Side-chain changes in a minibinder against a Caenorhabditis PAZ domain-containing protein

The target is a PAZ domain-containing protein from Caenorhabditis.

Target sequence: MSLRDHLRLYHGNWMRKTDELNNLFYSRPPVTFTVYPEEEEVTGRPGILEEYIWNVRTKDPETGEMIRLTEYFRVKYGYKIKHNDEFPIFLDDNTSVLYPPEVLYVHDLGPHDHEFPNPFTIVV

Starting minibinder sequence: SEAQRDINRAASRLAAGRTKALVYEAVNVIMRYGSDDLQDRALEIVDAGGEDEPDKVARLLLELLPEVLAEEEANQ

Folding the sequences together gives this model.
Amino acid sequence: MSLRDHLRLYHGNWMRKTDELNNLFYSRPPVTFTVYPEEEEVTGRPGILEEYIWNVRTKDPETGEMIRLTEYFRVKYGYKIKHNDEFPIFLDDNTSVLYPPEVLYVHDLGPHDHEFPNPFTIVV
Amino acid sequence: SEAQRDINRAASRLAAGRTKALVYEAVNVIMRYGSDDLQDRALEIVDAGGEDEPDKVARLLLELLPEVLAEEEANQ
């Protein structure tokens, strides 16, 4: 399940309650994500940046330059971001490096890890 | 007069804010419903105009909206 799927399933109009969700995520442990399509792992407390994906820039780690987020994923991964009219995600207050929620996948916990709270199933 | 200059300044700021809101709304519609080609064309318009030509950007984006609608209706 991607972070986007989780936000839509459990939080509905999540882009209207970014402050509430950011406070929730800040109060929880860091989360490890697999970043699709490269399958790189990243860990941190997620936060929602209140600006549309089509209008933000992210840091290219190879050049250090700020590049349009949609262009970064197209050039580096050959991936067209599908939900450009949504807000991007940062980790641990690092707003220079951004991710579309559709590419962040929560690590599968093993069969015995289901007893730990999943930060993305805190709907109540 | 001072009052007229202040009124003109306020009206100019309000109009600029409305144009920026219109640009955002138009781009969001194109990103939500438009084909990949229409989405790329919208971003090219935004990049070409930048923040210096918001009225031109808004006008060009509004010209794309009928194409989005036509594609959406053709797919129904």
């Amino acid at each position: 399940m991607s972070l986007r799927d989780h936000l839509r399933l459990y939080h509905g109009n999540w882009m209207r309650k970014t402050d509430e969700l950011n406070n929730l995520f800040y109060s929880r442990p860091p989360v490890t994500f697999t970043v699709y399509p490269e399958e790189e792992e990243v860990t941190g407390r997620p936060g929602i940046l209140e600006e549309y994906i089509w209008n933000v820039r992210t840091k290219d780690p190879e050049t250090g330059e700020m590049i349009r987020l949609t262009e970064y994923f197209r050039v580096k991964y050959g991936y067209k971001i599908k939900h450009n009219d949504e807000f991007p995600i940062f980790l641990d207050d690092n707003t220079s490096v951004l991710y579309p929620p559709e590419v962040l996948y929560v690590h599968d916990l093993g069969p015995h890890d289901h007893e730990f709270p999943n930060p993305f199933t805190i709907v109540v | 007069s001072e009052a007229q200059r202040d009124i003109n300044r306020a009206a100019s700021r309000l109009a600029a804010g409305r144009t920026k809101a219109l640009v955002y709304e138009a781009v969001n519609v194109i990103m939500r419903y438009g084909s990949d080609d229409l989405q790329d064309r919208a971003l090219e318009i935004v990049d070409a105009g930048g923040e210096d030509e918001p009225d031109k950007v808004a006008r060009l984006l509004l010209e794309l909206l009928p194409e989005v609608l036509a594609e959406e209706e053709a797919n129904q």

Nothing here was tested at the bench; all structures and all effects on binding are computed predictions.

Trial 1 makes the change L22->N in helix 2 of the binder and is predicted to be beneficial. Neither leucine nor the polar asparagine keeps up a contact with the target. The only difference at the interface is that binder Y24 no longer rests against target E51, so the contacts do not explain the gain. The N22 design becomes the incumbent, the best design so far and the basis for further changes.

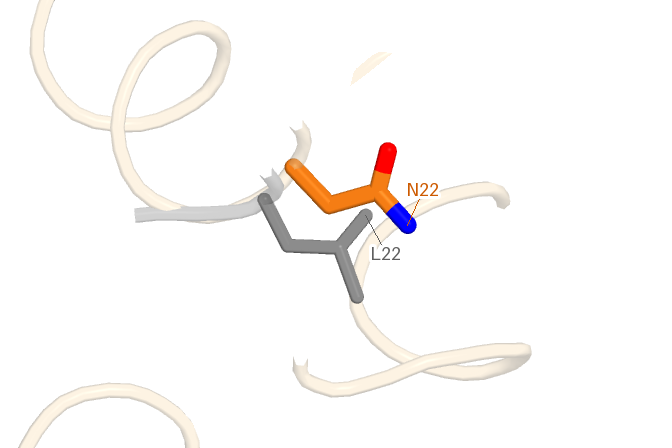
The binder change L22->N, with no target residue near enough to draw; close-ups show the old side chain in gray, the new one in orange and target residues in blue. Only one of the repeated predictions is pictured each time, with dashes for its possible hydrogen bonds; the discussion ignores those that don't recur across predictions.

In trial 2, R32->T/Q39->L is predicted to diminish binding sharply. In the incumbent, binder R32 on helix 2 forms a salt bridge with target D85, and binder Q39 on helix 3 hydrogen-bonds to target K80. Threonine is short and uncharged, and the leucine side chain cannot hydrogen-bond. The variant has no reliable modelled placement on the target. Losing these polar links is a plausible cause, though their shares cannot be separated, and both changes are dropped.

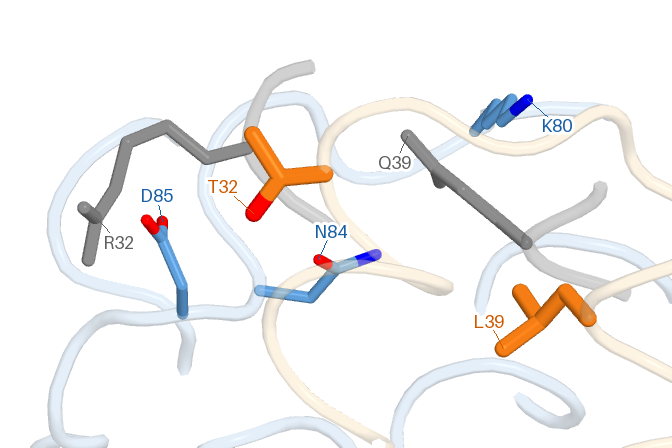
Binder changes R32->T/Q39->L with target K80, N84 and D85.

Trial 3, V27->I in helix 2, is predicted to be neutral. Valine and isoleucine both lie against target W54, which suggests that the site tolerates an extra carbon on a branched hydrophobic side chain but gains nothing from it. Binder Y24 loses its hydrogen bond to target E51 without evident cost. The incumbent keeps V27.

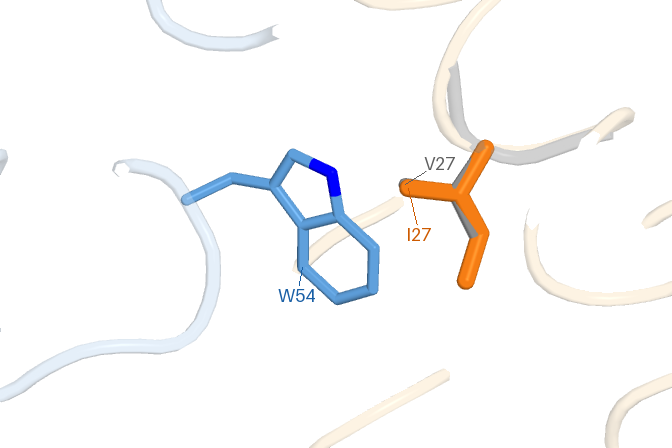
Binder change V27->I beside target W54.

With M31->Y/D47->K, trial 4 yields a much poorer predicted binder. Binder M31 on helix 2 fits against target W54 and N84, while binder D47 on helix 3 pairs with target R68. No credible complex emerges for the variant. A rigid ring may not fit where the flexible methionine does, and lysine would put a positive charge next to the target arginine. Either could be responsible, and neither is kept.

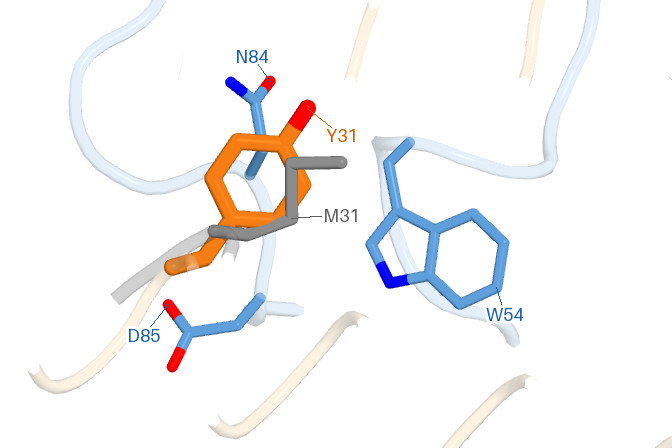
The M31->Y change of trial 4 with target W54, N84 and D85.

Trial 5 introduces L43->I/D47->Y, both in helix 3, and the modelled interface improves greatly. Binder I43 retains the leucine's contact with target W54 and also reaches T70. Binder Y47 gives up the aspartate's salt bridge, lying instead against target N55, R57 and R68 and hydrogen-bonding to the backbone of V56. An aromatic ring is a good partner for the flat, charged ends of arginines, and the hydroxyl can fix it in place, so broader contact probably outweighs the lost ion pair.

Elsewhere, binder Y24 regains its contact with target E51, binder M31 extends to target D85, and binder Q39 adds a hydrogen bond to target N84. The gain belongs to the two changes jointly, and both join N22 in the new incumbent.

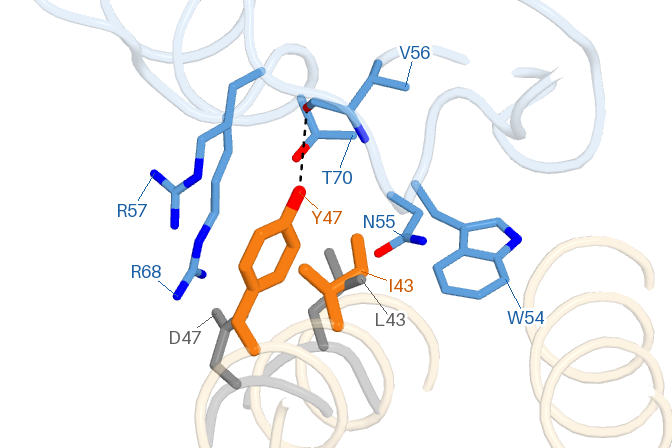
Binder changes L43->I/D47->Y with target W54, N55, V56, R57, R68 and T70.

D36->N/I43->F, the helix 3 pair in trial 6, is computed to be strongly unfavorable. Binder D36 sits against target K80, and binder I43 against target W54 and T70. The variant cannot be positioned with confidence, so its contacts are unknown. Phenylalanine may be too bulky for the space beside the tryptophan, and asparagine removes a negative charge near the lysine. The incumbent stands.

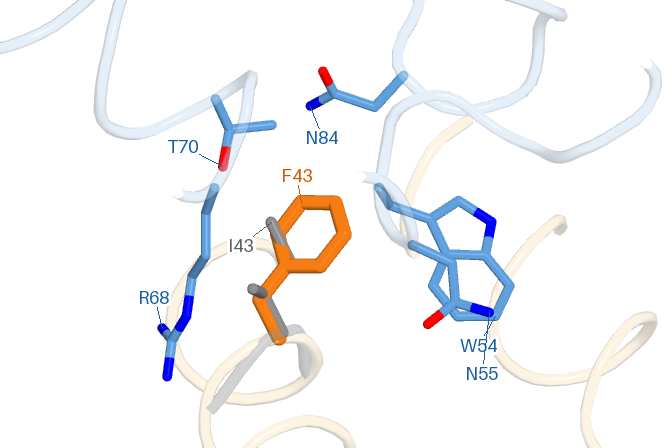
The I43->F change, with the variant overlaid on the earlier design's pose, and target W54, N55, R68, T70 and N84.

Trial 7 tests V27->A/Y47->Q, which is predicted to be highly deleterious. Binder A27 still touches target W54, although with less hydrophobic surface to offer. Binder Q47 hydrogen-bonds to target R68 but does not reproduce the tyrosine's contacts with N55, V56 and R57. Binder Y24 also parts from target E51, and binder M31 from target D85. A new salt bridge between binder D36 and target K80 evidently does not make up for the thinner packing, and the pair is discarded.

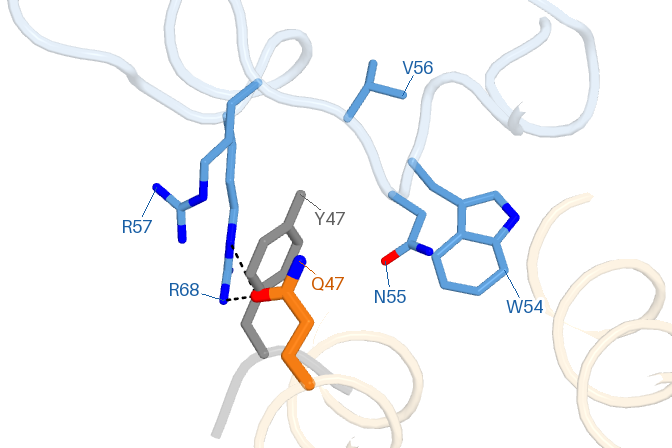
The Y47->Q change with target W54, N55, V56, R57 and R68.

In trial 8, R32->K/Q39->W causes the modelled interface to deteriorate severely. Binder R32 bridges to target D85, and binder Q39 now hydrogen-bonds to both target K80 and N84. No dependable binding mode is found for the variant. Lysine keeps the charge but lacks arginine's reach and forked hydrogen-bonding group, while tryptophan puts a large ring in a polar site. The result cannot be assigned to either alone, and the incumbent is unchanged.

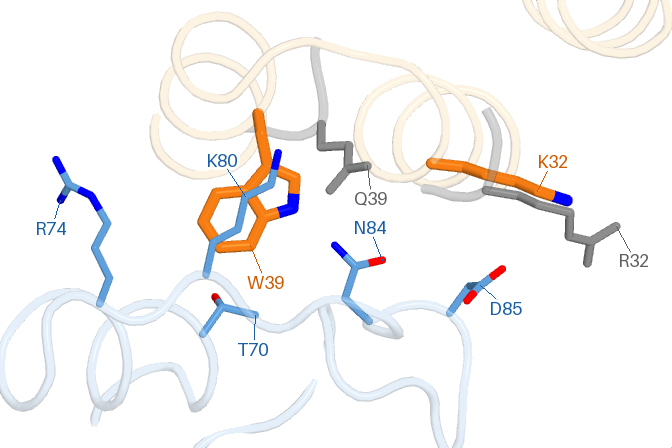
Binder changes R32->K/Q39->W with target T70, R74, K80, N84 and D85.

Trial 9, Y24->W/Y47->F, is predicted to diminish binding substantially. In the incumbent, Y24 on helix 2 lies against target E51, Y52 and W54 and hydrogen-bonds to E51 and N55. Binder W24 keeps only the contacts with Y52 and W54. Binder F47 preserves the ring contacts with target N55, R57 and R68 but cannot bond to the V56 backbone. Since much of the packing survives, the tyrosine hydroxyls appear to matter at one or both positions. Both tyrosines stay.

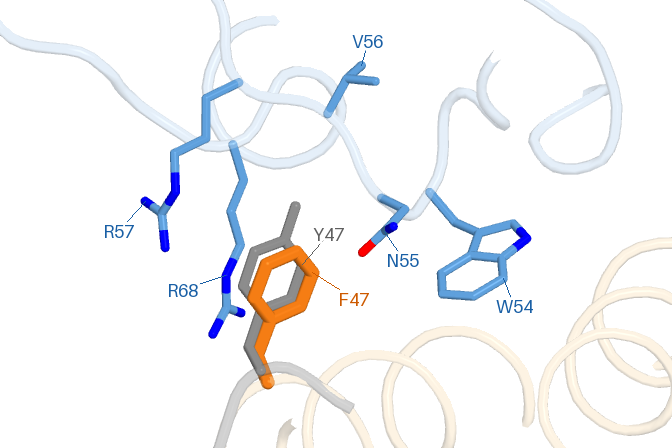
The Y47->F change with target W54, N55, V56, R57 and R68.

The single change Y24->I in trial 10 gives a far poorer predicted binder. Isoleucine still meets target Y52 and W54 but loses the links to E51 and N55. The effect spreads to binder Y47, which loses its contact with target N55 and its bond to the V56 backbone. Y24 may therefore help hold this target loop in register with the other tyrosine, something hydrophobic contact alone seems unable to do. The change is rejected.

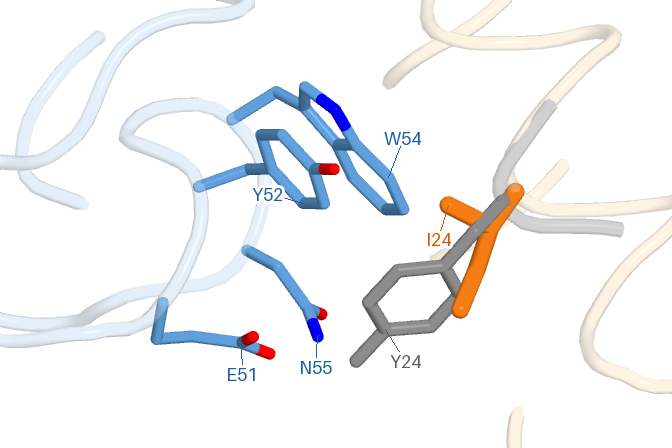
Binder change Y24->I with target E51, Y52, W54 and N55.

For trial 11, Y24->D/Y47->R is computed to be very unfavorable. Both binder rings are removed, one from beside target Y52 and W54 and the other from beside target R57 and R68, and the model finds no convincing arrangement of the two proteins. Charge repulsion may add to the loss, since aspartate would lie near target E51 and arginine near the target's own arginines. Neither change is carried forward.

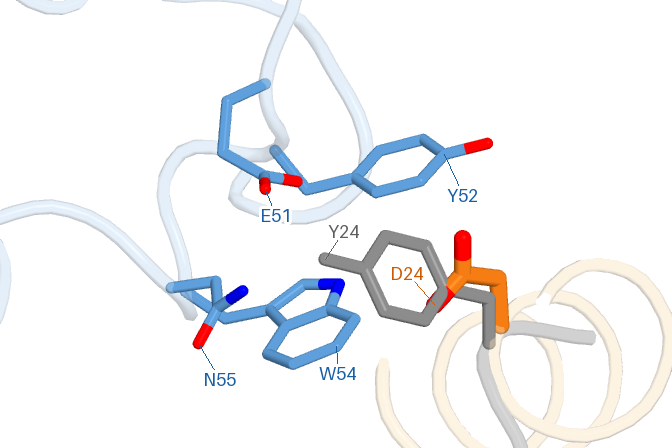
The Y24->D change with target E51, Y52, W54 and N55.

Trial 12 places Q4->M in helix 1 and is predicted to leave binding essentially unchanged. Neither glutamine nor methionine engages the target consistently, in keeping with an interface built on helices 2 and 3. The incumbent retains Q4.

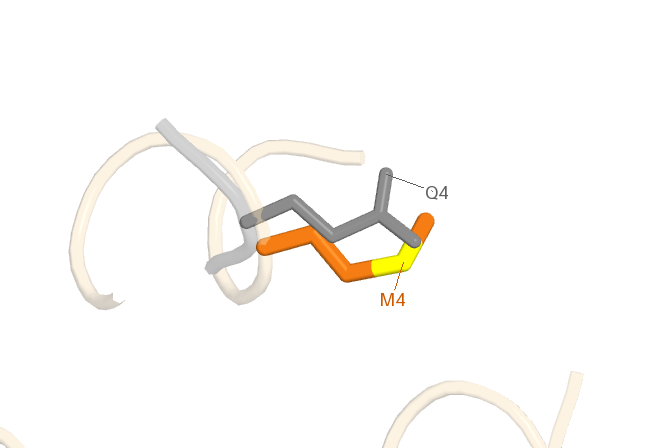
Binder change Q4->M, with no target residue near enough to draw.

D36->Q/D40->Y, in helix 3, makes trial 13 strongly deleterious in the prediction. Binder Q36 stays against target K80 and adds a hydrogen bond to its backbone. Binder Y40 exchanges the aspartate's salt bridge to target R74 for contacts with T70, R74 and K80 and a hydrogen bond to the I81 backbone. Meanwhile, binder Q39 loses its bond to target K80. The new contacts do not translate into a gain, perhaps because two negative charges disappear from beside a basic patch. Both aspartates remain in the incumbent.

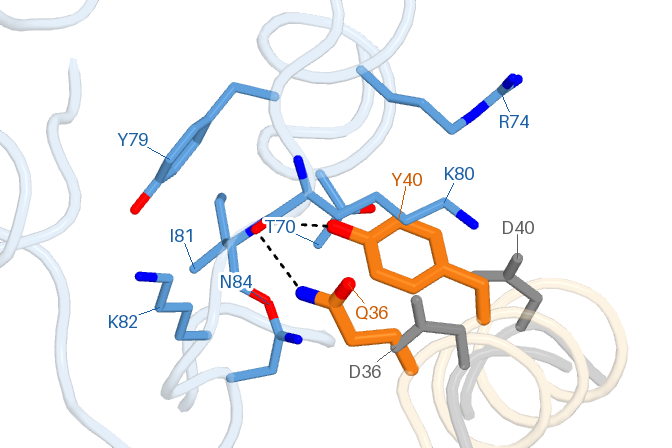
Binder changes D36->Q/D40->Y with target T70, R74, Y79, K80, I81, K82 and N84.

Trial 14 combines V27->E/R32->K, and the modelled interface deteriorates markedly. Binder V27 covers part of target W54 and binder R32 pairs with target D85, but the variant's position on the target is uncertain. Burying a carboxylate against the tryptophan would be costly. Lysine at 32 also appeared in trial 8, but it has a companion change both times, so its own effect is unresolved. The pair is set aside.

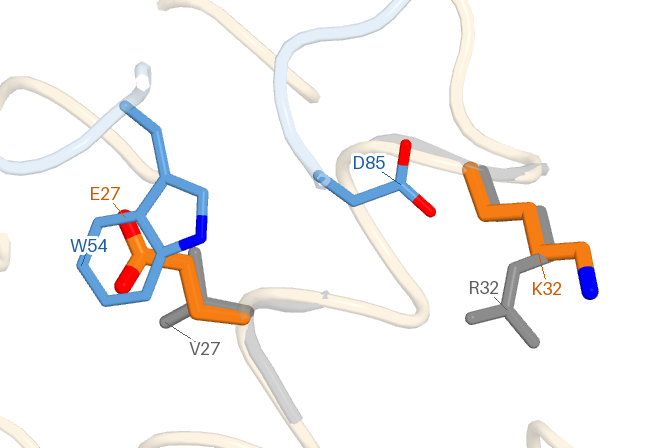
Binder changes V27->E/R32->K, with the variant overlaid on the earlier design's pose, and target W54 and D85.

In trial 15, V27->S/M31->A is predicted to diminish binding heavily. Both original binder residues contact target W54, and M31 also reaches N84 and D85. With serine and alanine in their place, no trustworthy complex is obtained. Shortening these neighbors on helix 2 probably strips much of the nonpolar cover from the tryptophan. V27 and M31 are retained.

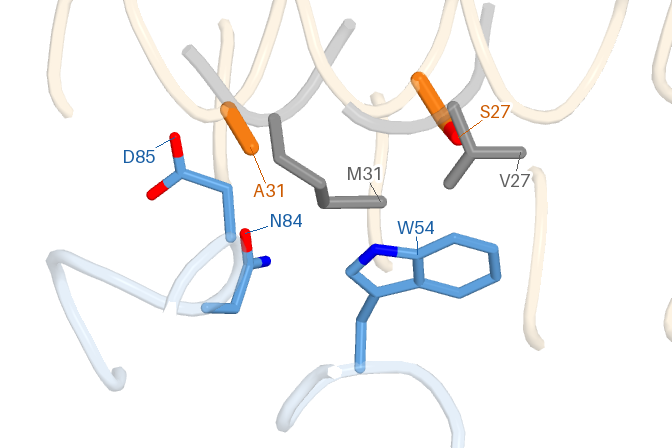
Binder changes V27->S/M31->A with target W54, N84 and D85.

Y24->F/R32->M makes the trial 16 variant a much poorer predicted binder. Phenylalanine lacks the hydroxyl that lets binder Y24 hydrogen-bond to target E51 and N55, and methionine lacks the charge that pairs binder R32 with target D85. The model cannot settle on a bound position. Roughly similar shapes seem insufficient without the polar groups, although the two effects are confounded. The incumbent is kept.

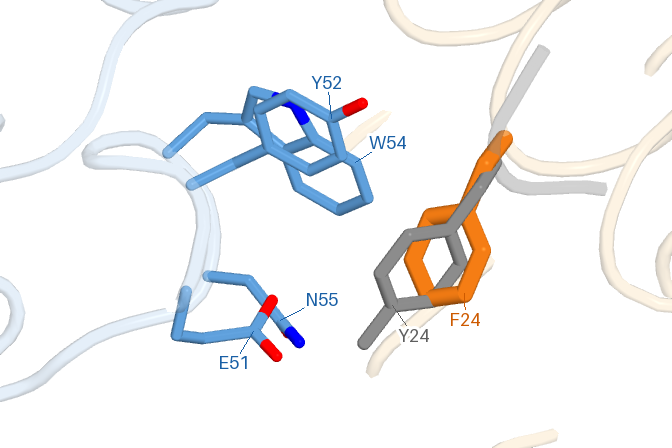
The Y24->F change with target E51, Y52, W54 and N55.

Trial 17, E44->D in helix 3, is computed to be neither favorable nor unfavorable. Binder E44 forms a salt bridge with target R68, and the shorter aspartate does the same. The mobile arginine can presumably adjust to either length. E44 stays in place.

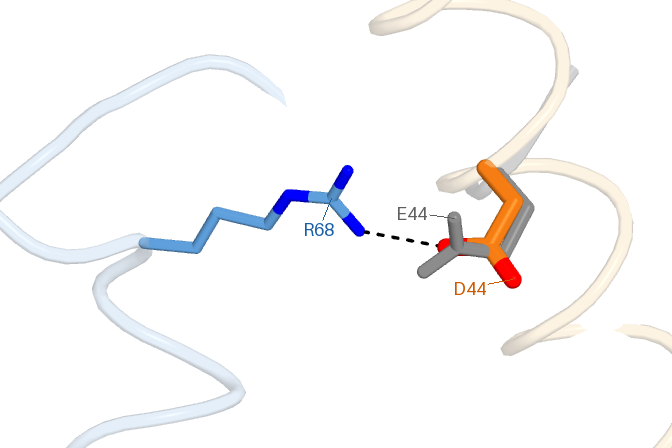
Binder change E44->D beside target R68.

Trial 18 makes the change N28->E in helix 2, which is predicted to be severely deleterious. Binder N28 hydrogen-bonds to target Y52 and W54 and nestles against Y52 and D85. This change alone leaves the binder without a well-defined place on the target. Glutamate is longer, cannot donate a hydrogen bond as the amide can, and would bring a negative charge close to target D85, any of which could explain the loss. N28 is kept.

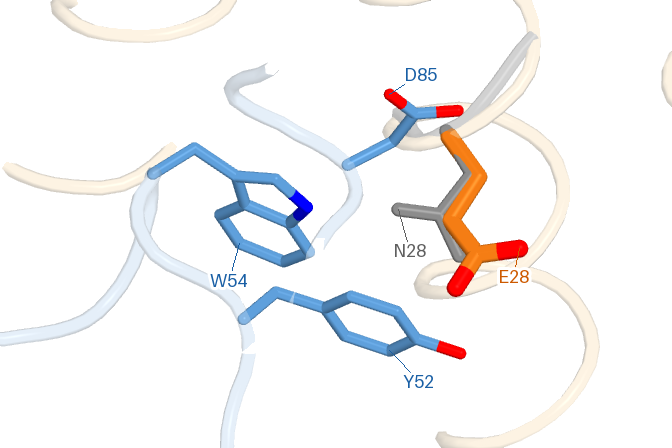
Binder change N28->E, with the variant overlaid on the earlier design's pose, and target Y52, W54 and D85.

The best design overall is the one from trial 5, carrying L22->N/L43->I/D47->Y. It is a far better predicted binder than the starting design, and its interface is modelled with confidence.

Final minibinder sequence: SEAQRDINRAASRLAAGRTKANVYEAVNVIMRYGSDDLQDRAIEIVYAGGEDEPDKVARLLLELLPEVLAEEEANQ

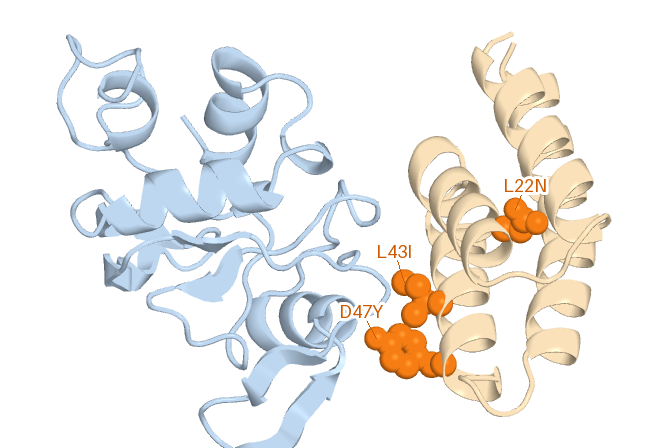
The whole final complex, with the target in pale blue, the binder in pale orange and the side chains that differ from the start as orange spheres.

The predictions favor a binder that surrounds target W54 with medium-sized hydrophobic side chains from helices 2 and 3: valine or isoleucine at 27, M31, I43 and V46. They also favor a tyrosine at 24, bonding to target E51 and N55, and another at 47, lying against target R57 and R68 and bonding to the V56 backbone. The preferred polar groups are the amide of binder N28 at target Y52 and W54, binder R32 opposite target D85, and binder Q39 at target K80 and N84. Acidic binder residues face the target's basic ones, with D36 near K80, D40 at R74, and glutamate or aspartate at 44 paired with R68. Asparagine is favored over leucine at 22 for reasons the contacts do not reveal.

The clearest changes to avoid, each predicted to be costly on its own, are isoleucine at 24 and glutamate at 28. Paired changes also argue, less specifically, against removing the tyrosine hydroxyls, placing small, charged or bulky aromatic side chains at the hydrophobic positions around target W54, replacing binder R32 or Q39, and neutralizing the acids that face target R74 and K80.